# Mutating an antibody Fv against a bacterial deaminase-reductase domain

This site asks a binder to handle acidic side chains, loop backbone and hydrophobic patches all at once, burying nonpolar surface without stranding polar groups. It belongs to a bacterial bifunctional deaminase-reductase C-terminal domain-containing protein. All structures and binding effects here are computed, not measured.

Target: MQISAFIATSLDGFIARPDQSIDWLENATSDATEDYGYEAFVKDISSVVMGRKTFQRILTFPQWPFQHQRVIVLSQTMKAVPPSLKDSVQLFDGTPGQLVEILGAEGDTHVYVDGSRAIQSFIDENLLTDITLTTLPILIGDGVSLFGHLDRDVPLKHVSTKAFQNGFVQSHYLFSNCRL

Starting Fv: VH: EVQLVESGGGLVQPGGSLRLSCAASGFLFRSFAMNWVRQAPGKGLEWVGEILSKLLGGTTHYAESVKGRFTISRDDSKNSLYLQMNSLKTEDTAVYYCARLTGNPFPIGIPPGVDAPWGQGTTVTVSS VL: DIVMTQTPLSLSVTPGQPASISCKSSQSLGEDGFIIVVNWVLQKPGQSPQRLIYENSKRDSGVPDRFSGSGSGTDFTLKISRVEAEDVGVYYCMQSYGKTTFGQGTKLEIK

This is the structural model for those sequences.
């Protein structure tokens, strides 16, 4: 089973400003001429894993974006999902390891982990297989860190890098110590 | 540069049909929901309908005033949006705009864009 | 369908004076701290509509900072701190939580 992150940061490693705004990212992609490989990435995803804050933000979107994937929301505090989504969204209050065992037993082959806290929790348990990271040519100085605090070094193996005309650099890394 | 160019407007009798086209350029058309909006003479803006990207199911939604009579389609290989209008009424007389009204729905690590371009409009007149 | 109700429907403003346009939705469109998909659109005389404000309070590129959007729940406001002659036109609020709907429009004129 492959468990992947696909995410963008500022050059100094933030996914958002402290107030959760992404104006710097929106400005840099306003011309909308490129999807940075997102469509190809998401085509083979069977399940999406995210935290409560990520899920709540997506609920404000005009259209539910996961038409072909099951969504699992990691939360110990949420009690229910909106009734319109109960067939496609489920809550999970266990650990990433417990979730991965369940998804593996159910035959999931490619899982997408979204949001910095969910990504960090999978890294902490050595459960993230790879990351596709798009780095923007901007320093924002403060914000929500993608990786947060690590109590150890986490070795990566470089797979590929692509530079785009707008100065974005996208790299694909494997997690060397992934226990899957 | 982002452009949306409507065509196919004209004069048509009540009960008739007309097909509008919108040619898109300068952005990744296949990734976006596209919309038709109309404006009757001297009136405000009225949403006609939308078609989502193929990634999001290609689903269409319509205003109640046109449901069952109008059909929205897209051809991503030609970067084109279409509005098939059947059983036209005098109330359908308007300037018709194609537009990208919202950014692509997330969840991707990189939003595909926040611009909301509008075309110049094409005029449909329904009268005897 | 969500109804968007604008007030006033017409404004006549002396250049340099402030203007304020209210938009009320028939149901709640969200709270502060979440993305609120309420946009403001300006149609200048003889032109196609153009968006000014997206996600309630974010200005589009090239929009002067004298324009500001705010609100939550059912009540939303567009403010112009100092009206200029180029601001003439019809302003629409709109929402996209379901089928997109527009307010009736507010015509802004210079006295």
């Amino acid at each position: 089973m492959q468990i992947s992150a696909f995410i963008a940061t500022s050059l100094d490693g933030f996914i958002a400003r402290p107030d959760q705004s992404i104006d710097w990212l929106e400005n840099a992609t306003s011309d909308a001429t490129e999807d940075y490989g997102y469509e190809a990435f998401v085509k083979d995803i069977s399940s999406v894993v995210m935290g409560r804050k990520t899920f709540q933000r997506i609920l404000t979107f005009p259209q539910w974006p996961f038409q072909h994937q099951r969504v699992i929301v990691l939360s110990q505090t949420m009690k229910a999902v909106p009734p319109s989504l109960k067939d496609s969204v489920q809550l999970f209050d266990g650990t990433p390891g417990q979730l991965v065992e369940i998804l593996g037993a159910e035959g999931d082959t490619h899982v997408y982990v979204d949001g910095s806290r969910a990504i960090q929790s999978f890294i902490d348990e050595n459960l993230l297989t790879d990351i596709t990271l798009t780095t923007l040519p901007i320093l924002i100085g403060d914000g929500v860190s993608l990786f947060g605090h690590l109590d150890r070094d986490v070795p990566l193996k470089h797979v590929s890098t692509k530079a785009f005309q707008n100065g974005f650099v996208q790299s694909h890394y494997l997690f060397s110590n992934c226990r899957l | 540069e982002v452009q949306l160019v409507e065509s196919g407007g004209g004069l048509v009798q009540p009960g008739g049909s007309l097909r509008l086209s919108c040619a898109a350029s300068g952005f990744l058309f296949r990734s976006f929901a596209m919309n038709w909006v109309r404006q009757a003479p001297g009136k405000g803006l009225e949403w006609v309908g939308e078609i989502l990207s193929k990634l999001l199911g290609g689903t269409t939604h319509y205003a109640e005033s046109v449901k069952g009579r109008f059909t929205i389609s897209r051809d991503d290989s030609k970067n084109s949006l279409y509005l098939q209008m059947n059983s036209l009424k005098t109330e359908d007389t308007a300037v018709y705009y194609c537009a990208r009204l919202t950014g692509n729905p997330f969840p991707i690590g990189i939003p595909p864009g926040v611009d909301a371009p509008w075309g110049q409009g094409t005029t449909v007149t329904v009268s005897s | 369908d969500i109804v968007m109700t604008q007030t006033p429907l017409s404004l006549s403003v002396t250049p340099g004076q402030p203007a304020s346009i209210s938009c009320k939705s028939s149901q709640s469109l969200g709270e502060d701290g979440f993305i609120i998909v309420v946009n403001w659109v300006l149609q200048k005389p003889g032109q196609s509509p153009q968006r000014l404000i997206y996600e309630n309070s974010k200005r589009d590129s090239g929009v002067p900072d004298r324009f500001s959007g705010s609100g939550s729940g059912t009540d939303f406001t567009l403010k112009i701190s100092r009206v200029e002659a180029e601001d003439v036109g019809v302003y629409y609020c709109m929402q996209s939580y379901g089928k997109t709907t527009f307010g009736q429009g507010t015509k802004l004129e210079i006295k």

Numbering is sequential along each chain. Antibody residues carry VH or VL, and unlabelled residues are the target's.

## VH T102H and VH I108N

In CDR-H3, VH T102 rests on P62 and VH I108 grazes Y112. The mutant is predicted to bind far more tightly than the start. VH H102 keeps P62, while VH N108 lies against Y38 and hydrogen-bonds to Y112 through its own backbone. VL D32 also gains S84 and VL F34 gains W64, so the benefit may be spread across the interface. Both mutations carry forward.

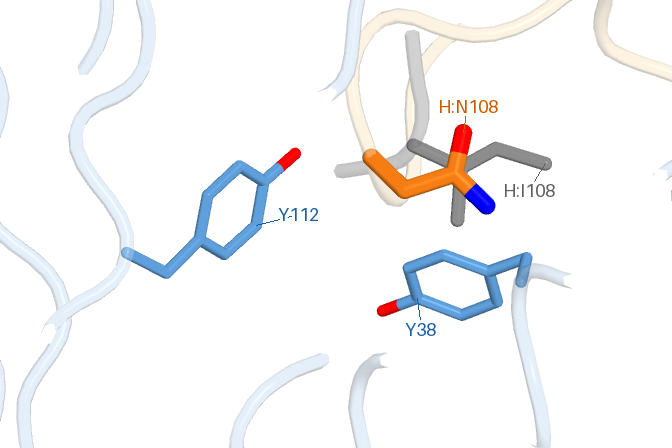
VH I108N near Y38 and Y112, with the old side chain gray, the new one orange and target residues blue. Dashes in these pictures mark polar contacts in a single prediction; only those that persist from model to model count as bonds in the text.

## VH L28I and VL E55R

VH L28 shares a backbone hydrogen bond with A32 and lies along T33, E34 and D35. VL E55 sits near E26 and salt-bridges R57. Predicted affinity is much lower than for the best design so far. No reliable pose emerges, so disruption from isoleucine's branching or repulsion from R57 remains a guess.

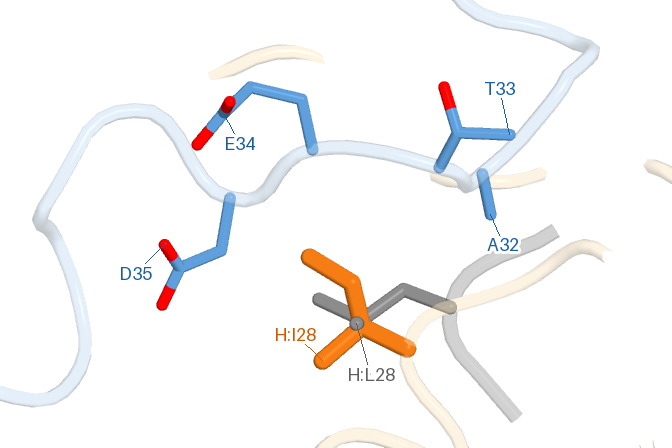
VH L28I with A32, T33, E34 and D35.

## VH P107A and VL V37L

VH P107 brushes Y38, F61 and F66, and VL V37 contacts T60. The modelled interaction gets much weaker. VL L37 adds F61 and P62, but VH A107 only skims F61, and the VL contacts with S84 and W64 disappear. Losing proline's rigidity or adding leucine's bulk may unsettle the loops.

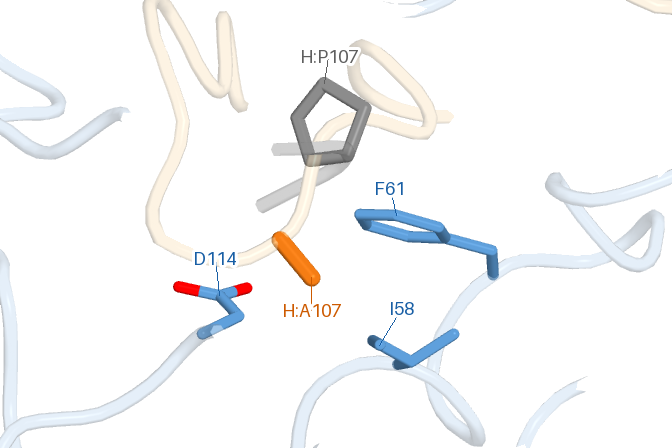
VH P107A with I58, F61 and D114.

## VH G26K and VH L55M

VH G26 lightly touches D31 and T33, while VH L55 sits against V42. This pair is expected to reduce affinity sharply. VH K26 stays peripheral and VH M55 moves to Y38 and E39. The pose shifts, giving VH R30 a salt bridge to D35 that apparently cannot offset lost VL contacts with S84 and W64.

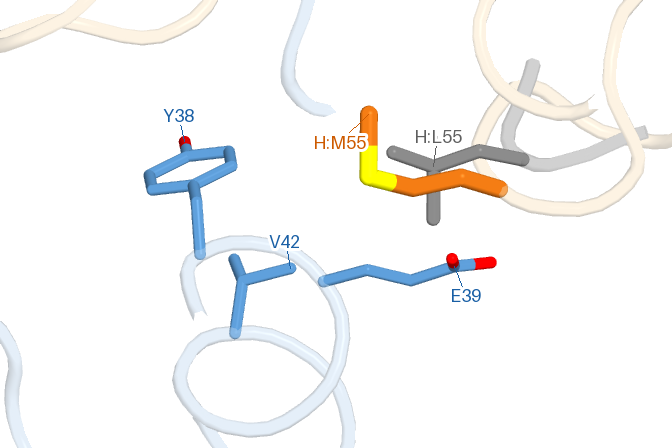
VH L55M with Y38, E39 and V42.

## VH P112A and VL Y97R

VH P112 and VL Y97 only just reach T29 and P62, respectively. Predicted affinity is higher, and both mutations are kept. VL R97 contacts P62 and hydrogen-bonds to the backbone of L59 and F61, although VL I35 loses its bond to L59. VH A112 remains loosely engaged, and VH F106 gains D35. Arginine's reach and hydrogen-bond donors plausibly suit this loop's carbonyls, though either mutation could contribute.

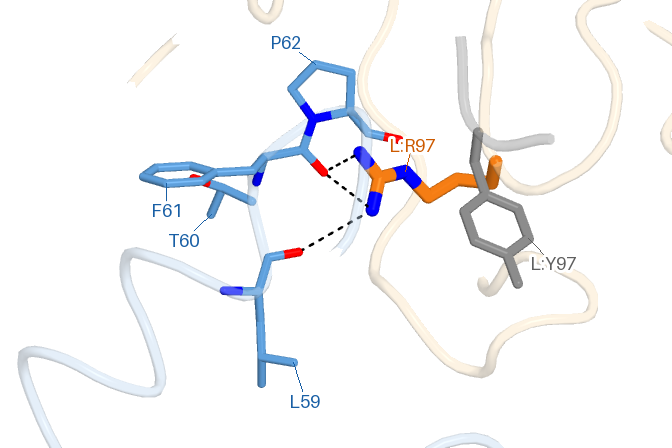
VL Y97R with L59, T60, F61 and P62.

## VH S31N and VH D115T

VH S31 grazes D35, and VH D115 has no consistent partner. The mutant is predicted to bind much more weakly. VH N31 skims D35 and E39, and VH T115 skims S30 and D31. Contacts elsewhere with D35, S84 and W64 are lost, suggesting an indirect effect on loop shape.

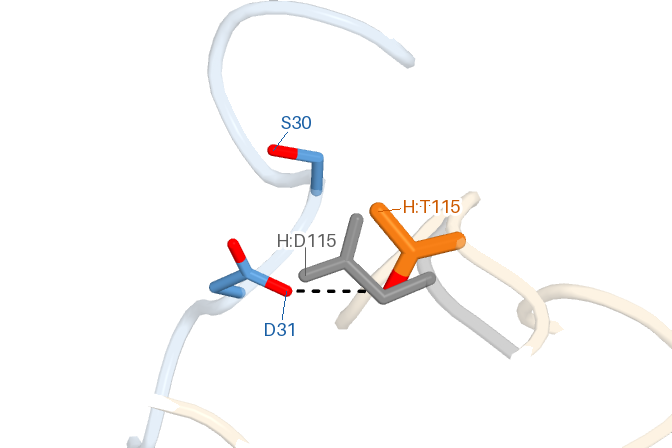
VH D115T with S30 and D31.

## VH G57E and VH A112R

VH G57 brushes Q67, while VH A112 lightly touches T29, A32 and E34. The modelled interaction gets stronger. VH E57 rests against H68 and hydrogen-bonds to it, VH R112 bonds to the E34 backbone and contacts D35, and VH E50 gains a bond to Q63. Longer polar side chains probably bridge gaps, with arginine suiting the acidic loop. This becomes the best design so far.

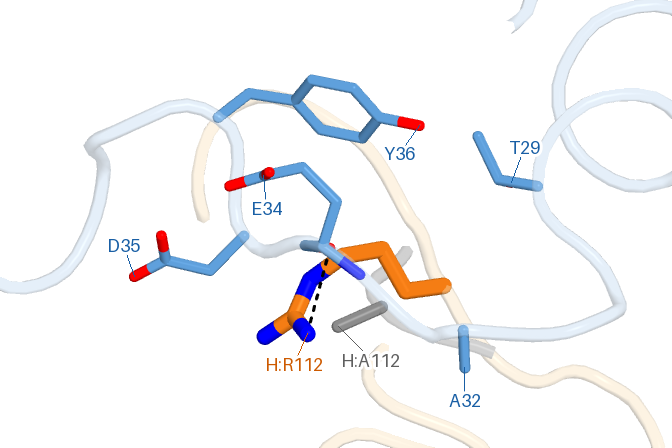
VH A112R with T29, A32, E34, D35 and Y36.

## VH P105R and VL D32P

VH P105 lies on F61, and the VL D32 backbone bonds to S84. These mutations are predicted to weaken binding. In a different pose, VH R105 contacts S30 and D35 and salt-bridges E39, while VL P32 grazes K43. The new ion pair seemingly fails to repay the loss of the original contacts.

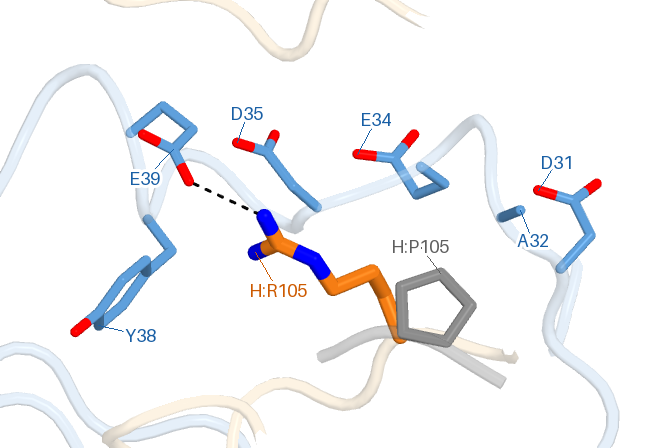
VH P105R with D35, Y38 and E39, the old binder laid onto the new pose.

## VH H102T and VH D115N

VH H102 contacts P62, and VH D115 now skims S30. Predicted affinity is lower. VH T102 retains P62 and VH N115 bonds to D31, but VH F27 loses A32. Histidine may cover P62 better, though the contacts do not clearly explain the result.

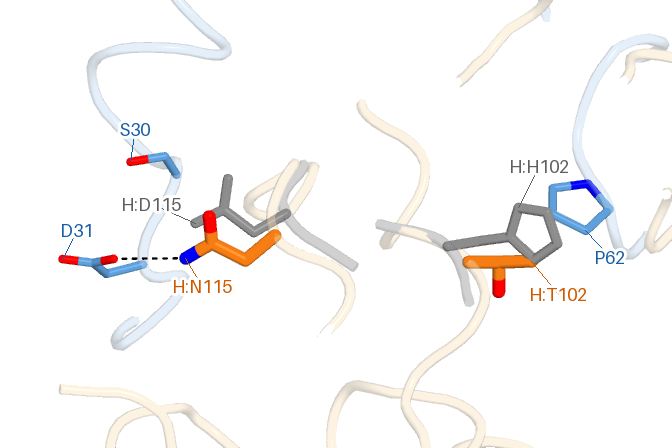
VH D115N and VH H102T with S30, D31 and P62.

## VH S31G and VH E57V

VH S31 brushes D35, and VH E57 hydrogen-bonds to H68. The modelled interaction gets far weaker. VH G31 has no steady contact, and VH V57 touches Q67 and H68 without that bond. VL F34 also loses L59 and L85, and VL R97 its bond to F61, so the cost probably extends to both chains.

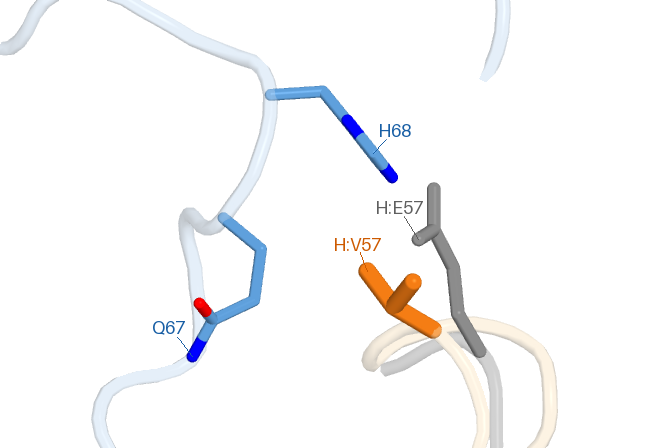
VH E57V with Q67 and H68.

## VH L55H and VH I110Q

VH L55 covers Y38, E39 and V42, while VH I110 nestles against Y36 and T134. The pair is expected to reduce affinity greatly. The pose shifts, leaving VH H55 grazing E39 and H68, and VH Q110 against Y38. Polar replacements likely fit these largely nonpolar patches poorly.

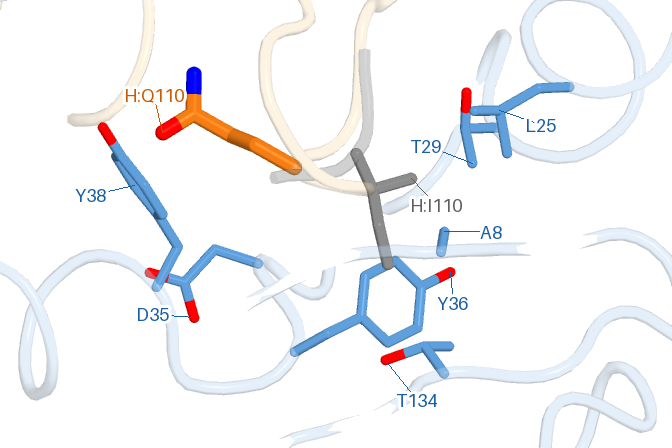
VH I110Q with Y36, Y38, T134 and nearby target residues.

## VL G33R and VL R97Y

VL G33 skims L59, P82 and S84, and VL R97 now bonds to the backbone of F61 and P62. The mutant is predicted to bind more weakly. VL R33 adds no firm contact, and VL Y97 merely brushes P62 and S84. This supports a role for the backbone bonds, without isolating it.

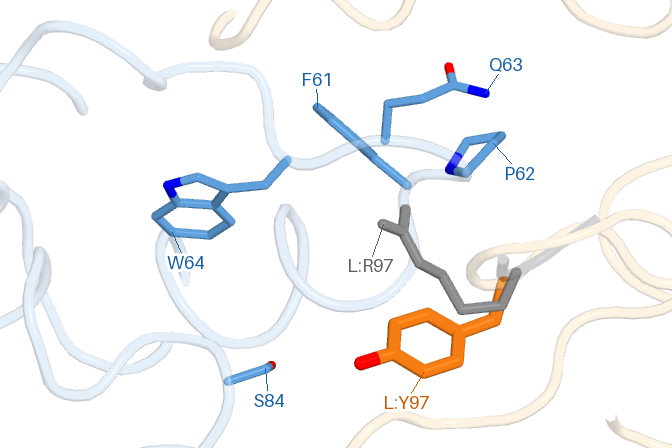
VL R97Y with F61, P62, Q63, W64 and S84.

## VH E57N and VL E55L

VH E57 bonds to H68, while VL E55 sits near the similarly charged E26. Predicted affinity is far lower, and the model settles on no trustworthy pose to explain why. Both mutants that replace VL E55 fare badly, so it may matter despite the apparent repulsion, but each carries another mutation.

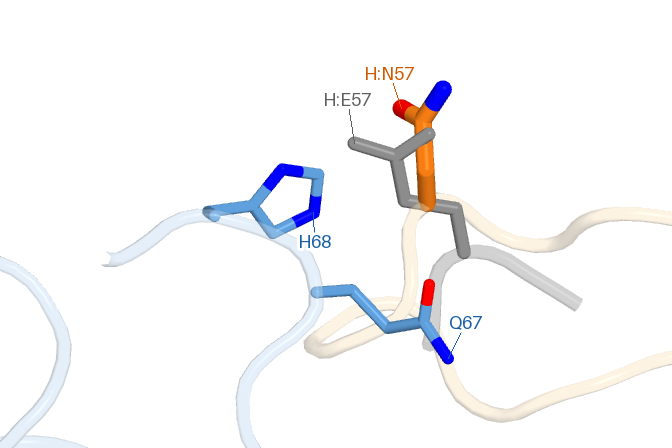
VH E57N with Q67 and H68.

## VH L52A and VH P107L

VH L52 contacts Q63, and VH P107 now sits among I58, F61 and F66. The changes are predicted to weaken binding severely. VH A52 scarcely reaches Q63, and in a shifted pose VH L107 moves to A8, L25, Y36, T134 and F168. Since mutants with smaller and larger replacements both suffer, proline's shape may be what matters.

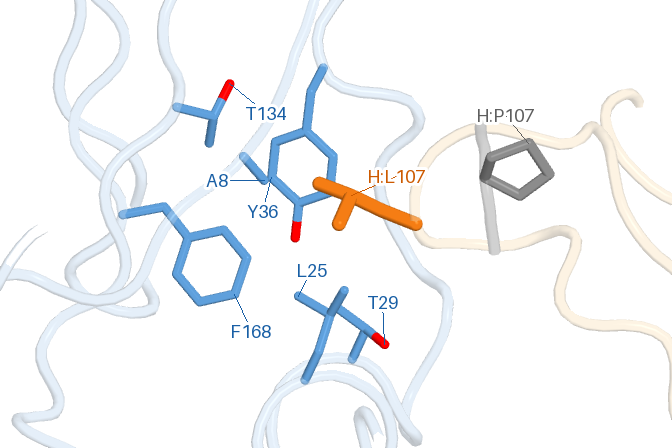
VH P107L with A8, L25, Y36, T134 and F168, the old binder laid onto the new pose.

## VH R112G and VH V114K

VH R112 engages E34 and D35, and VH V114 rests on E26. The modelled interaction gets weaker. The VH G112 backbone bonds to T29, and VH K114 keeps E26 and bonds to N27. These gains apparently cannot replace the arginine's contacts and packing lost elsewhere at A32 and L25.

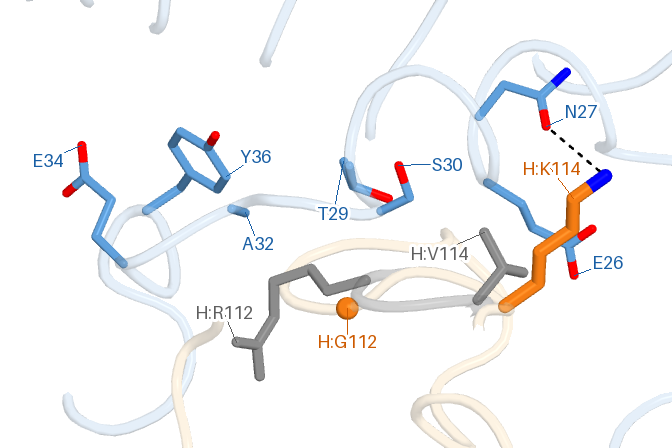
VH R112G and VH V114K with E26, N27, T29 and E34.

## VH N108K and VH G109R

VH N108 now only grazes Y38 and Y112, as VH G109 does F6 and A8. The mutant is predicted to bind far more weakly, and its placement is uncertain. Two long cations may simply be too bulky for this partly hydrophobic spot.

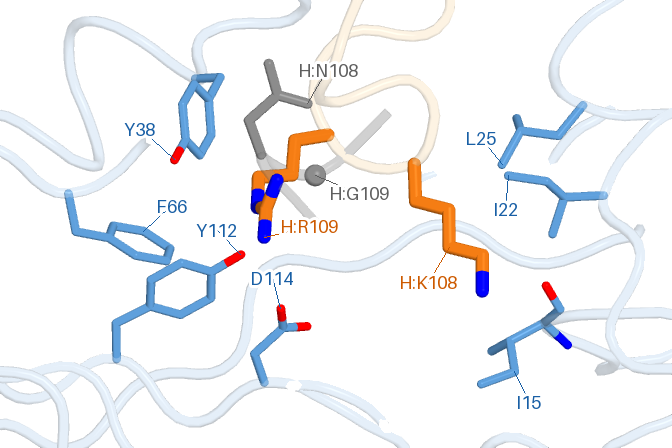
VH N108K and VH G109R with Y38, F66, Y112 and D114, the mutant laid onto the earlier design's pose.

## VH F32T and VH D115T

VH F32 lies against A32, and VH D115 brushes S30. This combination is expected to reduce affinity substantially. VH T115 bonds to the S30 backbone, but VH T32 has no steady partner, VH F27 loses A32, and VL contacts with L85 and F61 go. Lost aromatic packing is plausible, although VH D115T also appears in an earlier large loss.

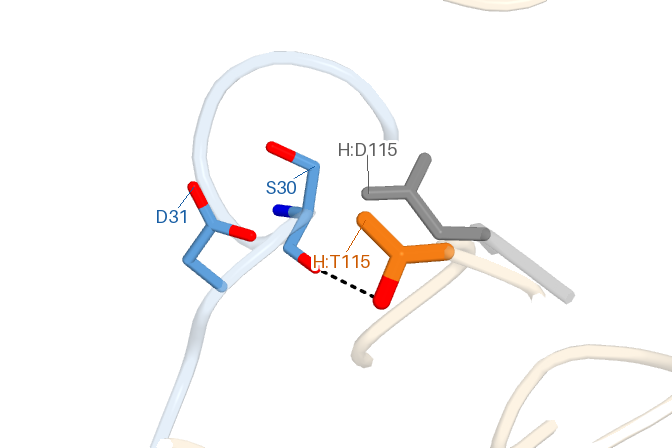
VH D115T with S30 and D31.

## The resulting design and what this target wants

The best design overall carries VH G57E, VH T102H, VH I108N, VH P112R and VL Y97R, and its predicted affinity is far higher than the start's.

Final Fv: VH: EVQLVESGGGLVQPGGSLRLSCAASGFLFRSFAMNWVRQAPGKGLEWVGEILSKLLEGTTHYAESVKGRFTISRDDSKNSLYLQMNSLKTEDTAVYYCARLHGNPFPNGIPRGVDAPWGQGTTVTVSS VL: DIVMTQTPLSLSVTPGQPASISCKSSQSLGEDGFIIVVNWVLQKPGQSPQRLIYENSKRDSGVPDRFSGSGSGTDFTLKISRVEAEDVGVYYCMQSRGKTTFGQGTKLEIK

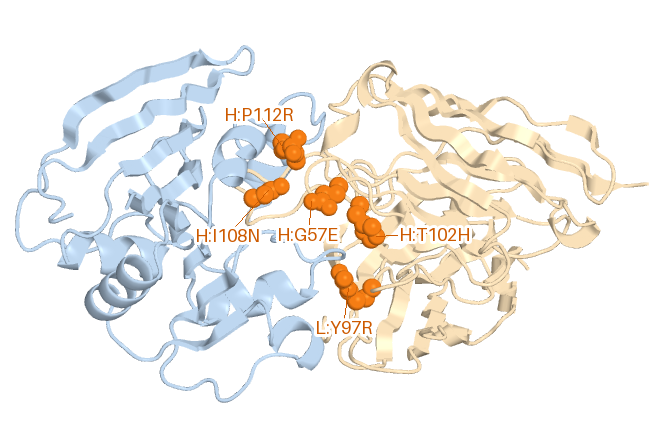
The final complex, target pale blue and binder pale orange, with side chains that differ from the start as orange spheres.

Because the mutations come in pairs, preferences at single positions are inferences. The predictions favor nonpolar packing from VH P105 and VH P107 around F61, VH I110 at Y36, VH L55 at V42, and VL F34 at L59, W64 and L85. They also favor keeping VH F27, VH L28 and VH F32 around A32, and VH H102 together with VH N108.

Around that packing, they favor long polar side chains with specific partners: arginines at VH 112 and VL 97 for target backbone, and glutamate at VH 57 for H68. They disfavor replacing the prolines near F61, making hydrophobic contacts polar, crowding VH 108 and VH 109 with cations, and assuming that VH S31, VH D115 or VL E55 is free to change. An added hydrogen bond or salt bridge is not enough if the surrounding interface comes apart.